The target was a bacterial anti-sigma factor antagonist, or possibly one domain of it. Its site was a largely nonpolar helical surface with adjoining loops, and the binder was a nanobody of 120 residues.

Target sequence: MAVFQYSSTKHGGVTVIHIGGSLDAETSPKFDSKIKGEIDKGARKIVCNMAHLDYIASAGLGVLIAANDILSKQGGEIRLSAMNEKIKKIFKLLGFIRLFKLFESDQKAIDSFKGL

Starting nanobody: QVQLVETGGGLVQAGGSLRLSCAASGNISSIVTIGWFRQAPGKQRELVAAIILGSVINYADSVKGRFTISRDNTKGSVYLQMNSLKPEDTAVYYCAAFELLPENKIIEYWGRGTQVTVSS

Predicted starting complex, target first:
């Protein structure tokens, strides 16, 4: 089983990233490099699908925070989709739910950017 | 282990101010979130203000502009300055810290709470 999985596609002006497996101290640098690469190539509106994410450590949470901070300075944002209930509970308890907009599906998250 | 001790609660008239202090001791190196929660009689405990990953601050909408959370990094103390207090701010205020462990486990640390009563 792959420890961390990453893919991205474009849907108009929105970059949709799918992550899966585990985000821990060993895998978070790869996520960091990949998402910063998207931003460097001009991504501004990002949907991060978390449907297949089994585990997230503070390092992985930190990558999301840092990427969103970079994007906010460039007029962009990360929005999250398809988070399972276990991960969602962690985000709620740690206060991360208020930092990101969460959607049940990629399409709803993509559509949320159309009013911008 | 993390231990949290609140001080600074009391009785104050509406429009007044209070400053709550939370002394945090123990191994705080893996704390992701630290802040203040409150629980009024018959109500569920709710977030008031928190510091996330040492830098990002989150406030409940009902307290924005009136309450300020701050932290003394050298002492590990967390403070809540409460201005323009209203009777609806009456509650037991808890300092809380949250540690994220492997496999998505969260350890919650709570103080005993301090009563804040705002009279009209």
């Amino acid at each position: 089983m792959a420890v961390f999985q990453y893919s991205s596609t474009k849907h108009g002006g929105v970059t949709v990233i799918h992550i899966g497996g585990s985000l821990d101290a060993e895998t978070s640098p790869k996520f960091d490099s990949k998402i910063k690469g998207e931003i460097d190539k001009g991504a501004r509106k990002i949907v991060c699908n978390m449907a297949h994410l089994d585990y997230i450590a503070s390092a992985g949470l930190g990558v999301l925070i840092a990427a969103n901070d970079i994007l906010s300075k460039q007029g962009g944002e990360i929005r999250l989709s398809a988070m399972n209930e276990k991960i969602k509970k962690i985000f709620k308890l740690l206060g991360f739910i208020r930092l990101f907009k969460l959607f049940e599906s990629d399409q709803k998250a993509i559509d949320s950017f159309k009013g911008l | 282990q993390v231990q949290l001790v609140e001080t600074g609660g009391g009785l104050v008239q509406a429009g007044g101010s209070l400053r709550l202090s939370c002394a945090a001791s123990g191994n705080i190196s893996s704390i992701v979130t630290i802040g203040w929660f409150r629980q009024a009689p018959g109500k569920q405990r709710e977030l008031v203000a928190a510091i996330i990953l040492g830098s990002v601050i989150n406030y409940a909408d009902s307290v924005k502009g009136r309450f300020t959370i701050s932290r003394d990094n050298t002492k590990g103390s967390v403070y809540l300055q409460m201005n323009s207090l209203k009777p609806e701010d009456t509650a037991v205020y808890y300092c809380a810290a949250f540690e994220l462990l492997p496999e998505n486990k969260i350890i919650e640390y709570w103080g005993r709470g301090t009563q804040v009563t705002v009279s009209s």

Residues are numbered sequentially along each chain, without an antibody numbering scheme. The site comprised the target's D54 to A57 loop, a helical stretch bearing L61 and I65, and the segment from K86 to L99. All structures and changes in binding were computed, and none was measured.

## Round 1: L100R+L101Q

In the nanobody's CDR3, L100 rested against the target's A57 and L94, while L101 grazed Y55. The binder bearing L100R+L101Q was predicted to stick far worse than the starting design. It had no reliable pose. Placing a charge against nonpolar residues was plausibly costly, although the replacements were not tested separately.

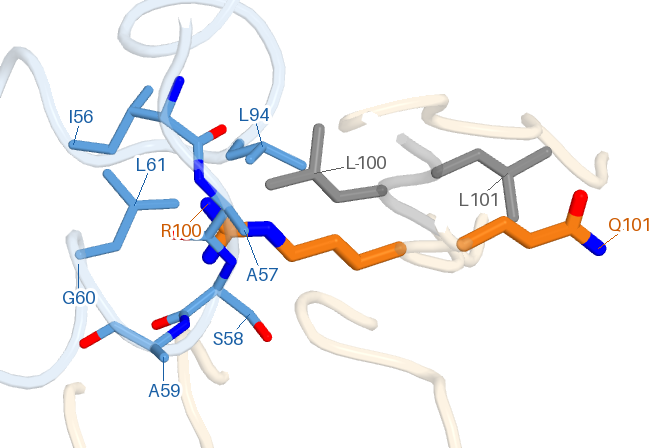
L100R+L101Q overlaid on the earlier pose near target A57 and L94, with old side chains gray, new ones orange and target residues blue. These views use one predicted model apiece and draw its polar contacts as dashes; a bond that most other predictions lack is treated as absent in the text.

## Round 2: Y59F+I106V

Y59 in CDR2 had no stable target contact, and I106 in CDR3 lay against the target's I90, L93 and L94. With Y59F+I106V, the modelled grip tightened, and both replacements were carried forward. The backbone of F59 hydrogen-bonded to target R98, and V106 retained I90 and L93, while binder F98 lost touch with L94. The new bond or the smaller side chain could have been responsible.

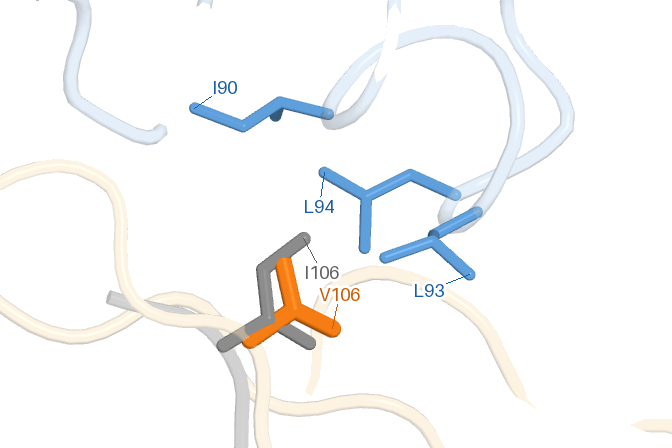
I106V beside target I90, L93 and L94.

## Round 3: L100Y+N104D

Binder L100 touched A57, I90 and L94, while N104 in CDR3 hydrogen-bonded to the target's D54 backbone and lay against Y55 and I90. Predicted affinity following L100Y+N104D was far lower than for the best design so far. No dependable pose emerged. Tyrosine may have been too bulky, or aspartate may have failed because it lacks asparagine's hydrogen-bond donor.

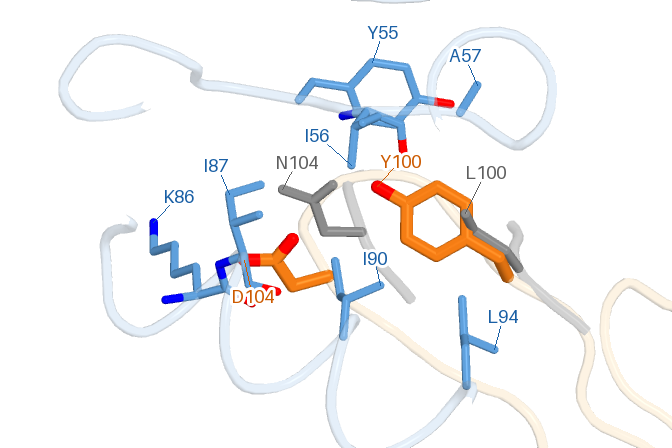
L100Y+N104D overlaid on the earlier pose near target Y55, A57, I90 and L94.

## Round 4: V32Y+N58Y

V32 in CDR1 sat against the target's L94 and F96, and N58 in CDR2 hydrogen-bonded to R98 and the G95 backbone. Variant V32Y+N58Y behaved computationally as a severely compromised binder. Its placement was uncertain. Either ring could have crowded the interface, and the asparagine's hydrogen bonds were probably forfeited.

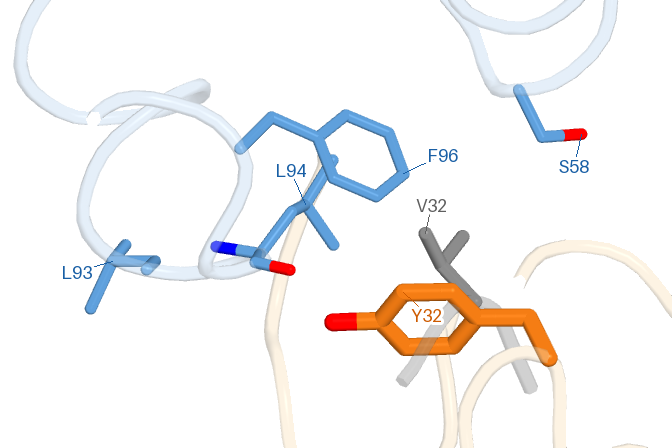
V32Y near target S58, L94 and F96.

## Round 5: I52L

I52 in CDR2 covered the target's G95, F96 and L99. Compared with the best design so far, I52L produced roughly equivalent predicted binding and was not adopted. Leucine kept the same partners, and binder F98 regained L94. This patch apparently accepted either isomer.

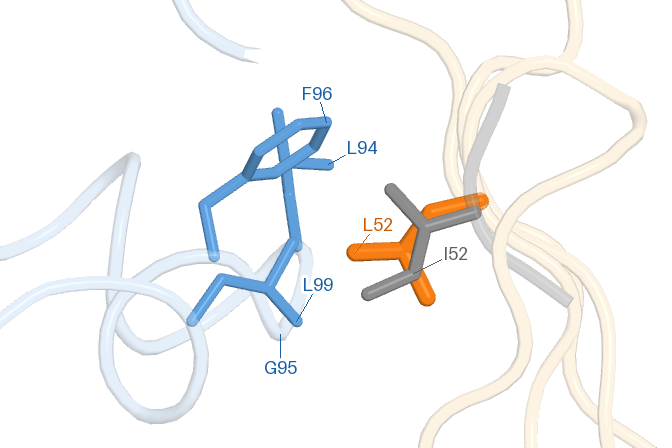
I52L against target G95, F96 and L99.

## Round 6: I52L+N58D

I52L was tried again over G95, F96 and L99, now with a replacement of binder N58, the hydrogen-bond partner of G95 and R98. The binder bearing I52L+N58D was predicted to stick better and became the best design so far. L52 preserved the packing, while D58 exchanged the hydrogen bonds for a salt bridge with R98. Since I52L alone had been neutral, the gain probably came from this charge pairing.

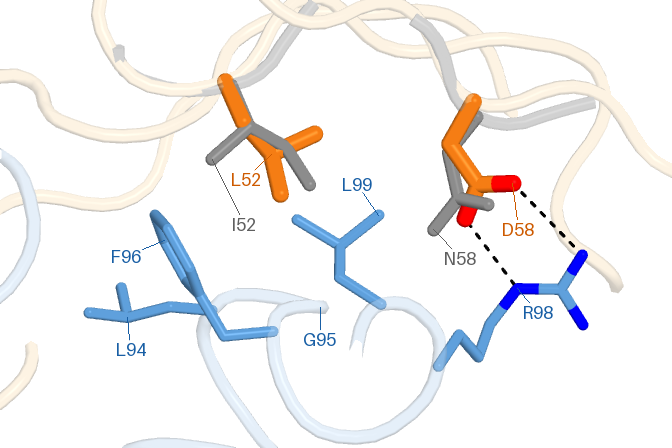
I52L+N58D beside target G95, F96, R98 and L99.

## Round 7: T33V+N104S

T33 in CDR1 touched target L94 and hydrogen-bonded to its backbone, while N104 bonded to the D54 backbone and contacted Y55 and I90. T33V+N104S greatly loosened the computed grip. V33 still touched L94 and S104 met K86 and I90, but both hydrogen bonds vanished. Binder V32 also lost F96 and L100 lost L94, although L53 gained I65. Valine's missing hydroxyl and serine's shorter reach were both plausible causes.

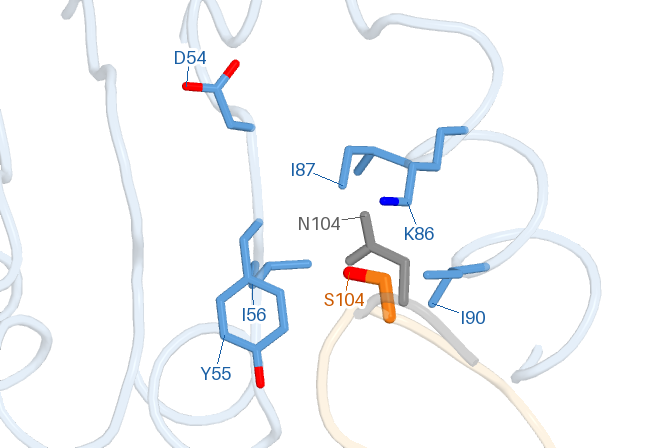
N104S near target D54, Y55, K86 and I90.

## Round 8: V32L

Binder V32 nestled against L94 and F96. Predicted affinity following V32L turned out lower. Leucine kept L94 but traded F96 for S58, and a new backbone hydrogen bond from binder P102 to Y55 evidently did not compensate. As the tyrosine variant had also hinted, this position seemed to suit a compact side chain.

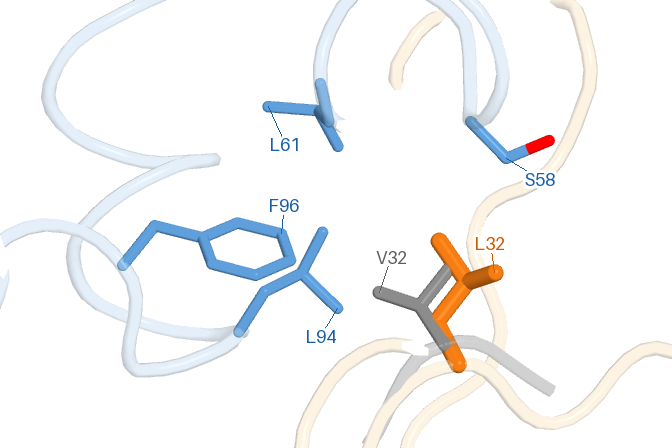
V32L among target S58, L94 and F96.

## Round 9: V106L

In the best design so far, V106 leaned on the target's L93 and L94. Variant V106L behaved in the model as a much poorer binder. Leucine touched the same residues, but binder L100 lost L94. The longer side chain, which lacks the beta branch of valine and isoleucine, may have disturbed the seating of CDR3.

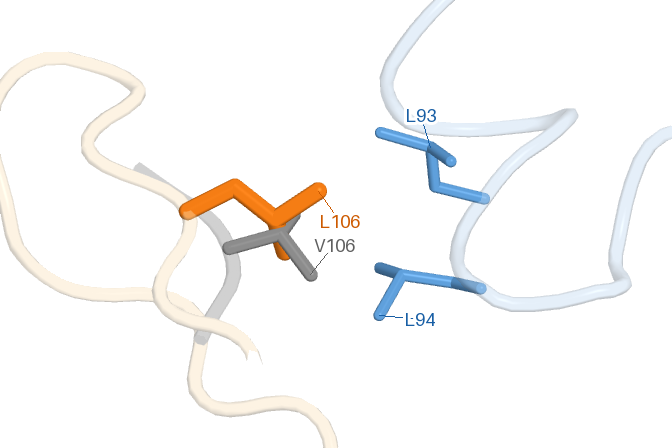
V106L against target L93 and L94.

## Round 10: L53V

L53 in CDR2 reached the target's L61 and F96. L53V produced far looser predicted binding than the best design so far. Valine retained both partners, so the contacts did not explain the loss. The shorter side chain may simply have filled the space less completely.

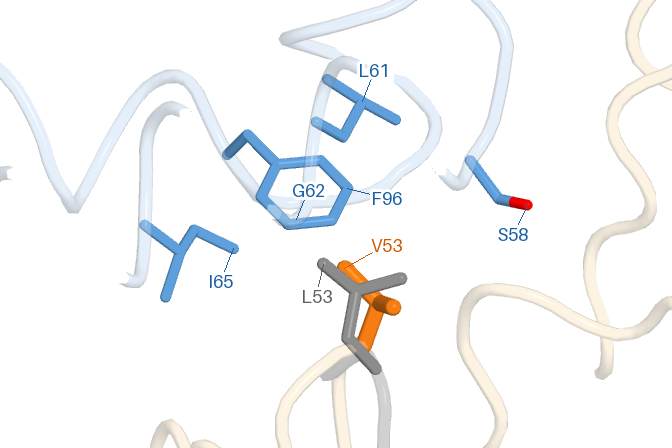
L53V near target L61, I65 and F96.

## Round 11: T33V+E103R

T33 held its hydrogen bond to the L94 backbone, whereas E103 in CDR3 only brushed target Y55. The binder bearing T33V+E103R was expected to stick far worse. R103 remained peripheral. As in round 7, the bond disappeared, V32 lost F96, L100 lost L94 and L53 gained I65. This recurrence suggested that the threonine hydroxyl positioned the binder, although T33V was never tested alone.

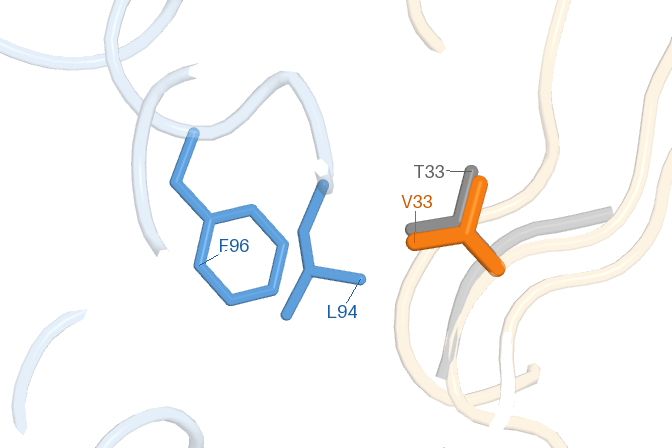
T33V beside target L94 and F96.

## Round 12: P102Y+V106Y

P102 in CDR3 made glancing contact with target Y55, and V106 rested on L93 and L94. P102Y+V106Y sharply weakened the predicted grip. The variant could not be placed with confidence. A ring at 106 may have been too large, as leucine's result suggested, but losing proline could also have altered the loop.

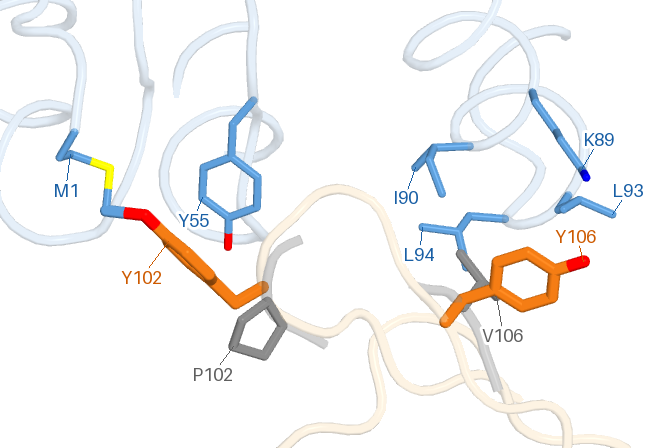
P102Y+V106Y near target Y55, I90, L93 and L94.

## Round 13: F98L

The binder's F98, in CDR3, touched target L94. Computed affinity following F98L was lower. Leucine maintained that contact and binder L53 gained S58, leaving no clear explanation. The aromatic ring perhaps covered L94 more fully or supported the loop.

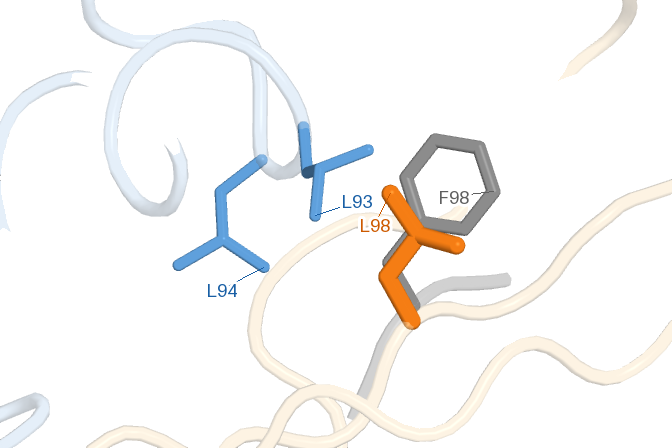
F98L beside target L93 and L94.

## Round 14: L52P+V56E

In CDR2, L52 lay over the target's G95, F96 and L99, and V56 also met L99. Variant L52P+V56E was predicted to be a badly compromised binder. No credible pose was obtained. Proline could have distorted the backbone, and glutamate would have brought a charge to a nonpolar contact, so either could have sufficed.

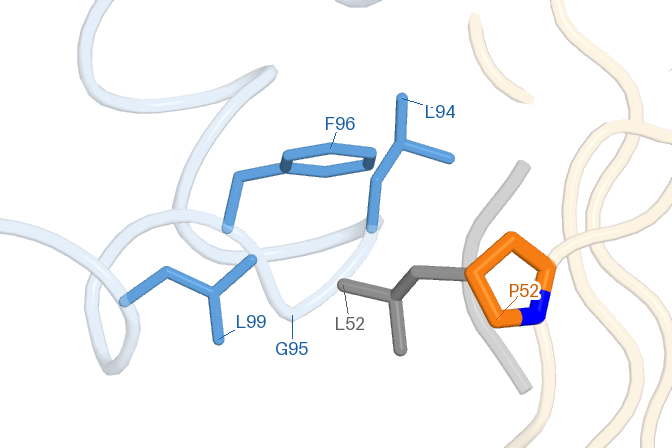
L52P overlaid on the earlier pose near target G95, F96 and L99.

## Round 15: L53M

Binder L53 spanned the target's L61 and F96. L53M produced looser modelled binding than the best design so far, though the loss was smaller than with valine. Methionine kept F96 but exchanged L61 for S58. Together, the two variants suggested that both leucine's length and its branched shape mattered.

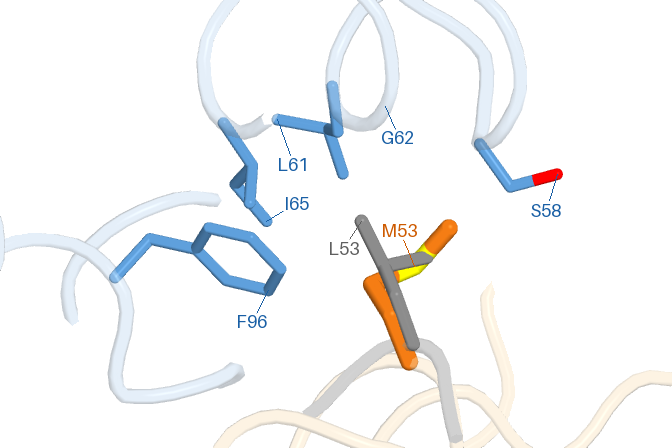
L53M among target S58, L61 and F96.

## Round 16: E103T

Binder E103 lay at the edge of the interface, skimming Y55. The binder bearing E103T was predicted to stick far better and became the best design so far. Threonine likewise only skimmed Y55, but P102 gained a backbone hydrogen bond to it, while L100 lost I90 and N104 lost its bond to D54. These exchanges did not readily explain so large a gain. A small, neutral residue may have let the loop settle more favorably, or relieved repulsion from the acidic D54.

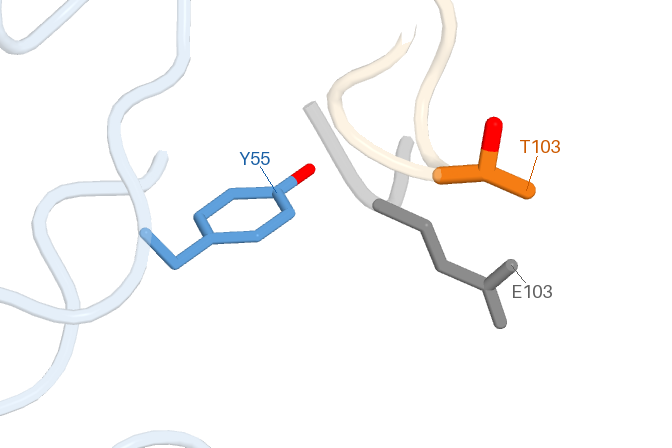
E103T beside target Y55.

## Round 17: E108M

E108 in CDR3 had only marginal contact with target L93. With E108M, the computed grip was greatly loosened. No trustworthy pose remained, which so slight a contact could not explain. The glutamate may have supported the loop's conformation or the wider charge balance.

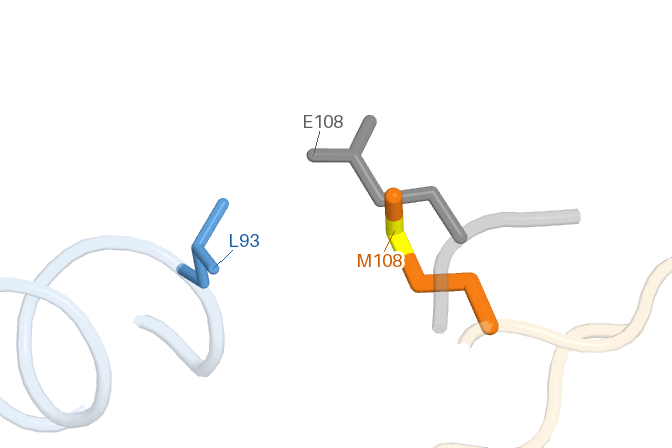
E108M near target L93.

## The design and its target

The best design overall came from round 16 and carried I52L+N58D+Y59F+E103T+I106V. It had a confidently modelled interface and was predicted to bind far better than the starting nanobody.

Final sequence: QVQLVETGGGLVQAGGSLRLSCAASGNISSIVTIGWFRQAPGKQRELVAAILLGSVIDFADSVKGRFTISRDNTKGSVYLQMNSLKPEDTAVYYCAAFELLPTNKVIEYWGRGTQVTVSS

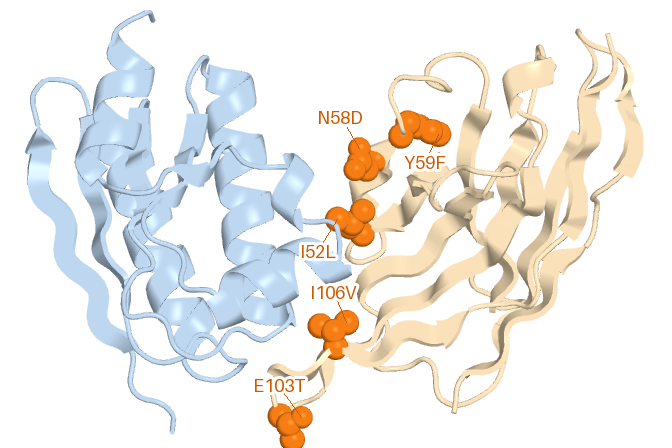
The final complex, with the target pale blue, the binder pale orange and side chains differing from the start as orange spheres.

The predictions favored closely fitted nonpolar side chains around the target's L94 and F96. On the binder, these were a compact valine at 32, leucine or isoleucine at 52, leucine at 53, phenylalanine at 98 and valine at 106. V56 and L100 completed this surface, although they were replaced only in pairs with other residues.

Around this core, the predictions favored specific polar contacts: T33 to the L94 backbone, an acidic residue at 58 against target R98, and N104 to the backbone of the target loop, finally at I56. Backbone hydrogen bonds from F59 to R98 and from P102 to Y55 accompanied them. Position 103 did best with a small, neutral threonine, and 108 with its original glutamate.

The predictions argued against enlarging the side chains at 32 and 106 or reshaping that at 53. Less certainly, because the evidence came from paired replacements, they also disfavored charges on the nonpolar patch, proline at 52 and removal of the hydrogen-bonding groups at 33 and 104.